User: The target is an HTH hxlR-type domain-containing protein.

Target sequence: MTSLSTCAAGRPHDVYDAQCPCRGILDLLADKWSALILGALEGGPMRFGELKRKLEGISPKVLTSCLRRLEDRDLVAREIFAEVPARVEYSLTALGADAAKPLQSLRDWVESNIQRFPDL

Starting minibinder: SSLEEENSEIYVALMREYVMEVPELKEFMDNNKSFFQNPTLERVERFRREFRRIIAEAKREASSEEELELLEEFEEVMEEVLDEMEREARAR

Predicted starting complex, target first:
């Protein structure tokens, strides 16, 4: 009946602990499409179709799922503009903008070093 | 099933992202929820044909450049959804 201790009990968070909530966030941010969505939105708000075109290769179903997960974790916000027809845009929250910074470094490294992986 | 869940989610997303003030288009999407639940090859072909007719008319009647751009985006996204459903149906 003992509630299993988690990192939230005042201990330092540890991504190597299977019970640490950090694992859920790491899993989300390590997802290719989620990381690319956050990067694309650094340039400002985008509509669904604009994201889909920018993220070449993503299907509408996958994009929908990724945006929902990011929105659920308050990394992305959806805004509805009252016009005719209604316009919906996605943008980074302040938290999402913070999370996007380390992901930019990862993308920069990959782009700068891709020539070192010739048999892909 | 996972495919059924994905189809339901995309239907909801399309309605949310592209809910239109064009009554005929909105009525078409409302009346075709069941297509998203079971998109067989025959149903994809019929849905695509009717959607193309309706979206073409909506684009012709668009009252602003912004409305036209949104309709063109919706058309692009819908065609990709239909292409994916067609591929999934062929894989059965």

Model: All structures and binding outcomes here are computed predictions, not measurements.

User: Does R16->Y in the binder improve recognition of the target?

Model: No, predicted recognition worsens. In helix 1, R16 lies against the target's R78 despite their like charges. Tyrosine keeps that contact and adds target I80, but binder E9 loses touch with target T64, which may offset the gain. The starting design remains the running best.

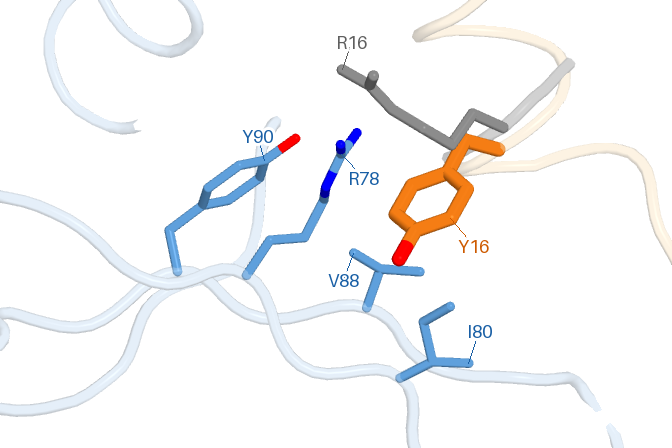
R16->Y, with the old side chain gray, the new one orange and target R78, I80, V88 and Y90 blue. In every panel, a dashed line is a polar contact in that particular model; some don't hold up in repeat predictions, and the text doesn't count them.

User: Tighter or looser binding after R16->H, E73->V and E80->S?

Model: Much looser, by prediction. In helix 4, E73 and E80 form salt bridges with target R47 and K52, which valine and serine cannot replace. That loss is a plausible cause, but the variant has no reliable placement and no change is isolated.

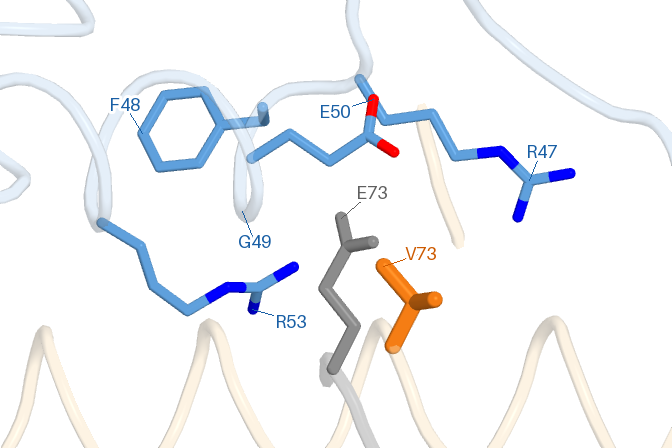
E73->V beside target R47, G49 and R53.

User: Is combining N7->Q, E9->A and E76->R favourable or unfavourable for binding?

Model: Strongly unfavourable, as modelled. In the running best, N7 hydrogen-bonds to target K61, while E9 and E76 pair with target R68 and R53. The variant's binding mode is uncertain, but removing one negative charge and reversing another probably suits this basic surface poorly.

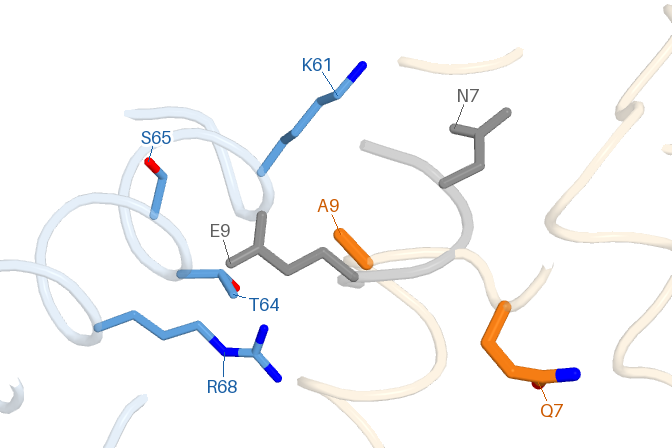
E9->A and N7->Q near target K61, T64 and R68.

User: What would you anticipate from A13->H?

Model: An improvement in predicted binding, making this the running best. Alanine in helix 1 touches only target T64, whereas the larger histidine also reaches target F48. That extra packing may be what helps here.

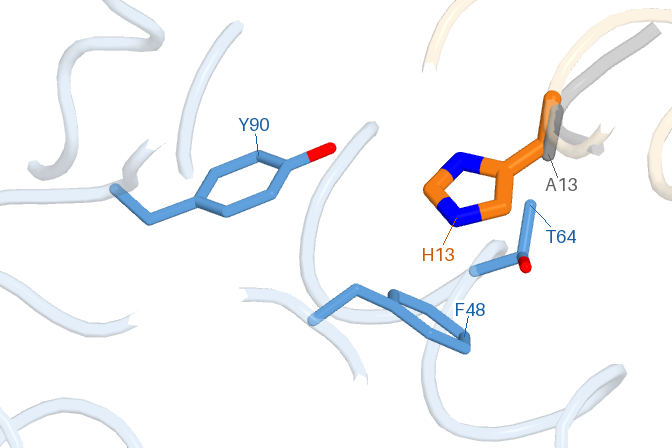
A13->H with target F48, T64 and Y90.

User: Do E9->F, E66->D and E84->F improve recognition?

Model: No, computed recognition worsens sharply, leaving no dependable pose. Phenylalanine cannot reproduce E9's salt bridge to target R68, and it removes E84's charge beside target K61. Binder E66 only grazes target P85, so the aromatic changes are the likelier causes.

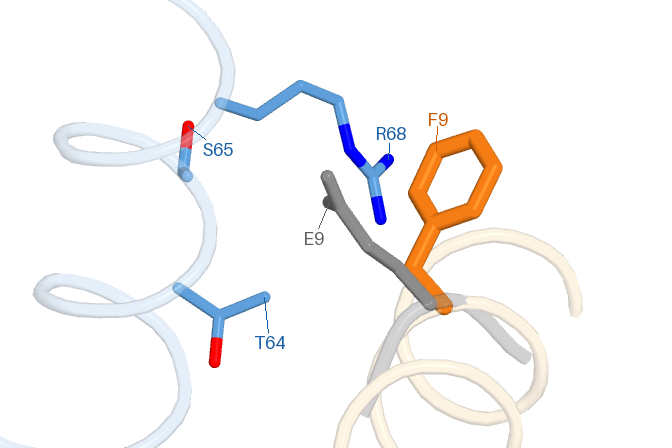
E9->F beside target T64, S65 and R68.

User: Tighter or looser after I10->M?

Model: Neither, really, in the prediction. Both hydrophobic side chains rest against target P60 and K61 from helix 1 and seem to do the same job. The running best keeps I10.

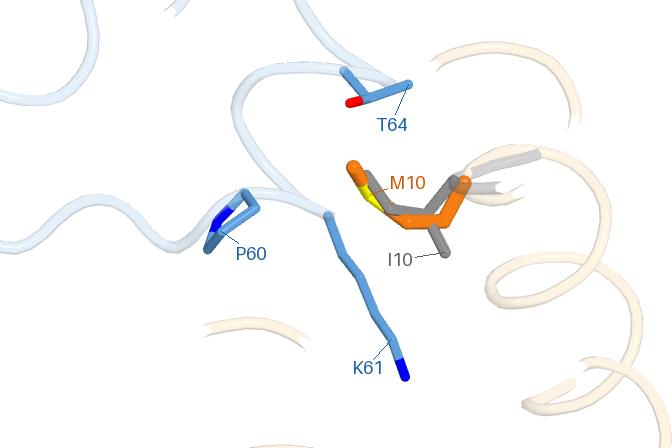
I10->M with target P60, K61 and T64.

User: State whether E73->Y is favourable or unfavourable.

Model: It is predicted to be strongly unfavourable. Binder E73 pairs with target R47, sits against target G49 and hydrogen-bonds to that glycine's backbone. With tyrosine, the binder cannot be placed with confidence, suggesting that this site wants a carboxylate rather than a bulky neutral ring.

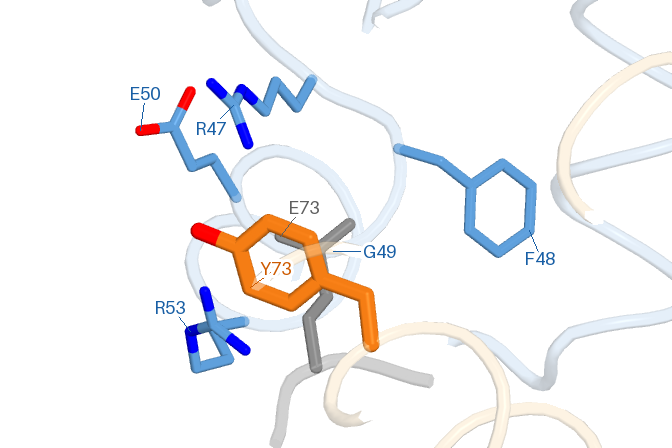
E73->Y near target R47, G49 and R53.

User: What would you expect from E21->D with E66->R?

Model: Better modelled binding, and both changes enter the running best. In helix 4, E66 only brushes target P85, whereas arginine forms a salt bridge with target E83, although it also nears the target's positive R87. In a binder loop, E21 has no stable contact, while aspartate lightly touches target E83, P85 and A86. The new bridge may explain the gain, but the changes are not separated.

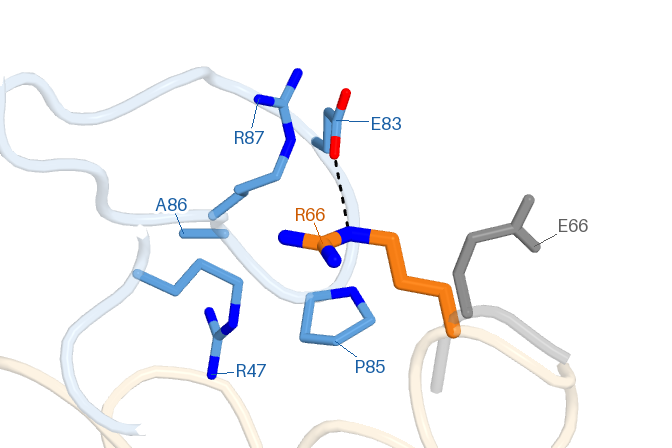
E66->R with target E83, P85, A86 and R87.

User: Do S1->P, H13->A and R46->D confer improved recognition?

Model: Yes, predicted recognition improves, and all three carry forward. The contacts do not explain why. Binder positions 1, at the terminus, and 46, in helix 3, have no lasting target contact before or after. Restoring A13 gives up target F48, as does binder V77, and binder E76 loses its bridge to target R53, though R66 gains packing against target P85. Histidine at 13 is evidently dispensable in this combination.

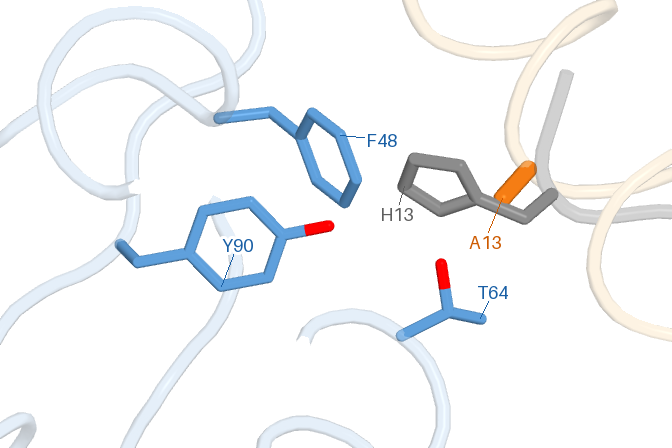
H13->A beside target F48, T64 and Y90.

User: Tighter or looser after R66->H and E67->D?

Model: Far looser, as computed. Binder R66 pairs with target E83 and hydrogen-bonds to the backbone of target P85 and A86, and histidine keeps none of this. The shorter D67 only skims target V84 and P85, where E67 rests on the proline. Binder D21 also loses its contacts there, so a weakened hold on this target loop is the likely cause.

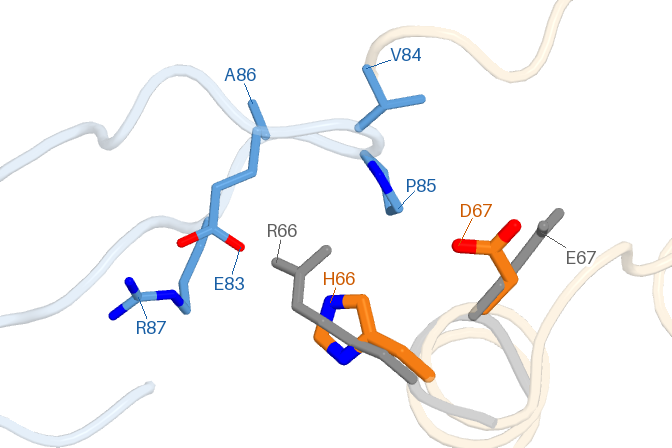
R66->H and E67->D along target E83 to R87.

User: Is E9->K favourable or unfavourable?

Model: Very unfavourable, by prediction. In helix 1, E9 lies against target T64 and R68 and forms a salt bridge with the arginine. Lysine hardly reaches either, plausibly because R68 repels it. New bridges from binder R16 and E17 to target E71 and R78 do not make up the difference.

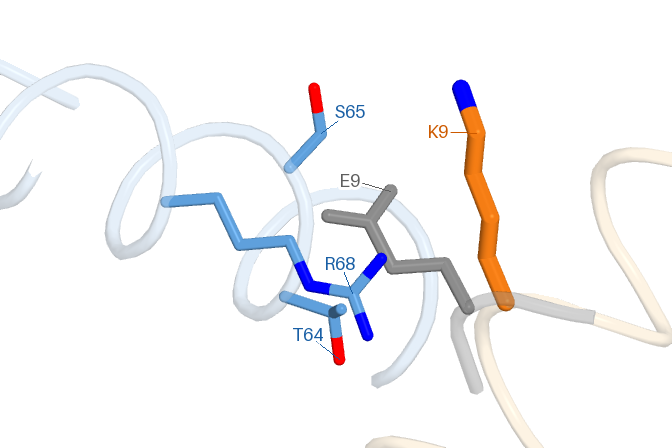
E9->K with target T64, S65 and R68.

User: What would you anticipate from R66->E, E84->Q and E88->F?

Model: A steep decline in predicted binding. Glutamate at 66 loses the target loop, perhaps repelled by its E83. Further along helix 4, Q84 trades packing on target K61 for a faint touch of S59, and F88 loses the salt bridge to K61. Binder E9 also leaves target T64 and R68, so the damage may have several sources.

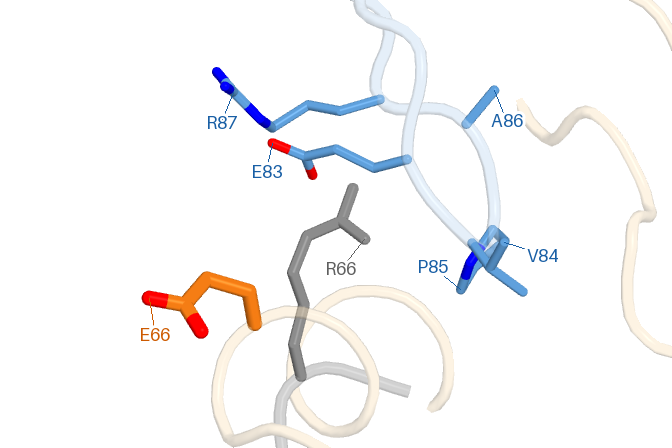
R66->E near target E83, P85 and R87.

User: Do E67->S and L70->M improve recognition?

Model: No, modelled recognition is essentially unaffected, and neither is kept. Both original helix 4 residues lean on target P85. Methionine preserves that contact while serine nearly loses it, suggesting that E67's packing contributes little.

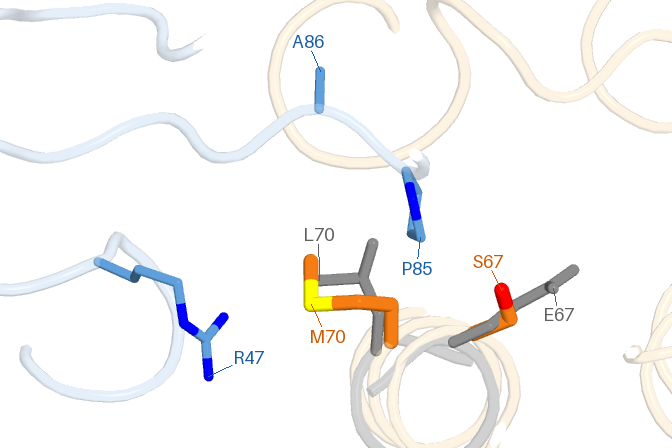
L70->M and E67->S with target R47, P85 and A86.

User: Tighter or looser after R66->W, E84->I and M85->Q?

Model: Looser, in the prediction. Tryptophan lies against target R47 and R87 and keeps a hydrogen bond to the P85 backbone, but cannot form the salt bridge to target E83. Binder position 84 slips off target K61, and 85 loses its slight contact there. Binder N7 and E9 also lose contacts, so no single change can be blamed.

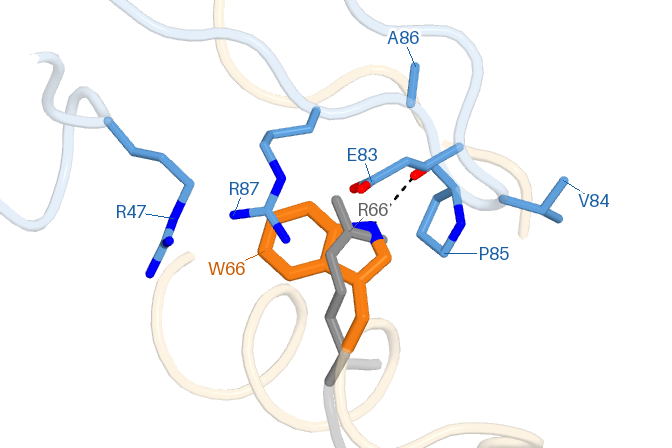
R66->W beside target R47, E83, P85 and R87.

User: State whether combining E9->R, E73->R and V81->L is favourable or unfavourable.

Model: Strongly unfavourable, as computed, with no trustworthy pose. In the running best, E9 pairs with target R68 and E73 with target R47 and R53, so arginines there probably bring repulsion. The effect of enlarging V81, which touches target P60, cannot be separated out.

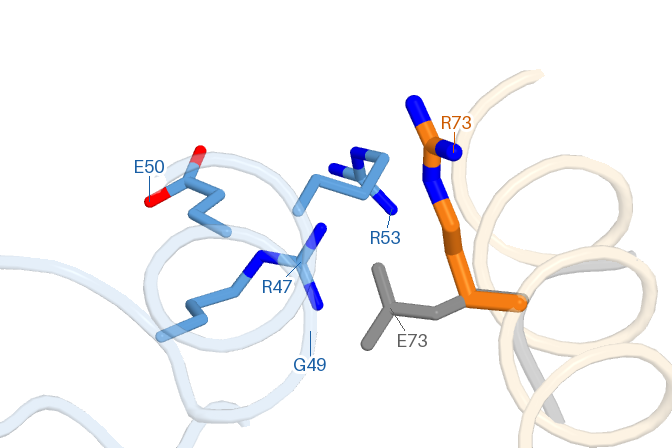
E73->R, with the variant laid onto the earlier design's pose, near target R47, G49 and R53.

User: What would you expect from E67->L?

Model: Essentially no change in predicted binding, so E67 stays. Leucine rests on target P85 as glutamate does, though binder D21 loses its packing there. The charge at 67 appears unnecessary.

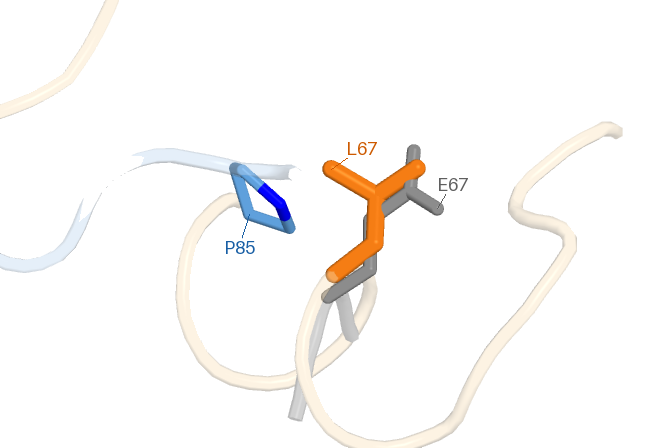
E67->L beside target P85.

User: Which design is best overall, and what does this target want?

Model: The best carries S1->P, E21->D, R46->D and E66->R, with position 13 back to alanine. It is predicted to bind far better than the start, with a confidently modelled interface.

Final sequence: PSLEEENSEIYVALMREYVMDVPELKEFMDNNKSFFQNPTLERVEDFRREFRRIIAEAKREASSERELELLEEFEEVMEEVLDEMEREARAR

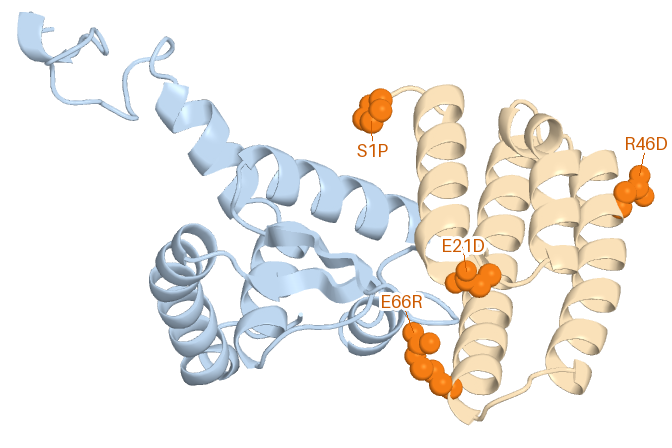
The whole final complex, with the target pale blue, the binder pale orange and side chains that differ from the start as orange spheres.

The predictions favour acidic side chains facing the target's basic residues. Single changes support this most clearly for binder E9, opposite target R68, and binder E73, opposite target R47, R53 and the G49 backbone. Binder E80 and E88 add bridges to target K52 and K61, though their individual worth is unresolved.

At the target's E83 loop, they favour arginine at binder position 66, supplying a salt bridge and backbone hydrogen bonds, with D21 alongside. Every variant replacing R66 fares worse, although each carries other changes. Hydrophobic binder residues I10, V77 and V81 cover target P60, and L70 covers target P85. Positions 10, 67 and 70 tolerate some variation.

The predictions argue against positive or neutral replacements at binder positions 9 and 73, tyrosine at 16, and giving up arginine at 66.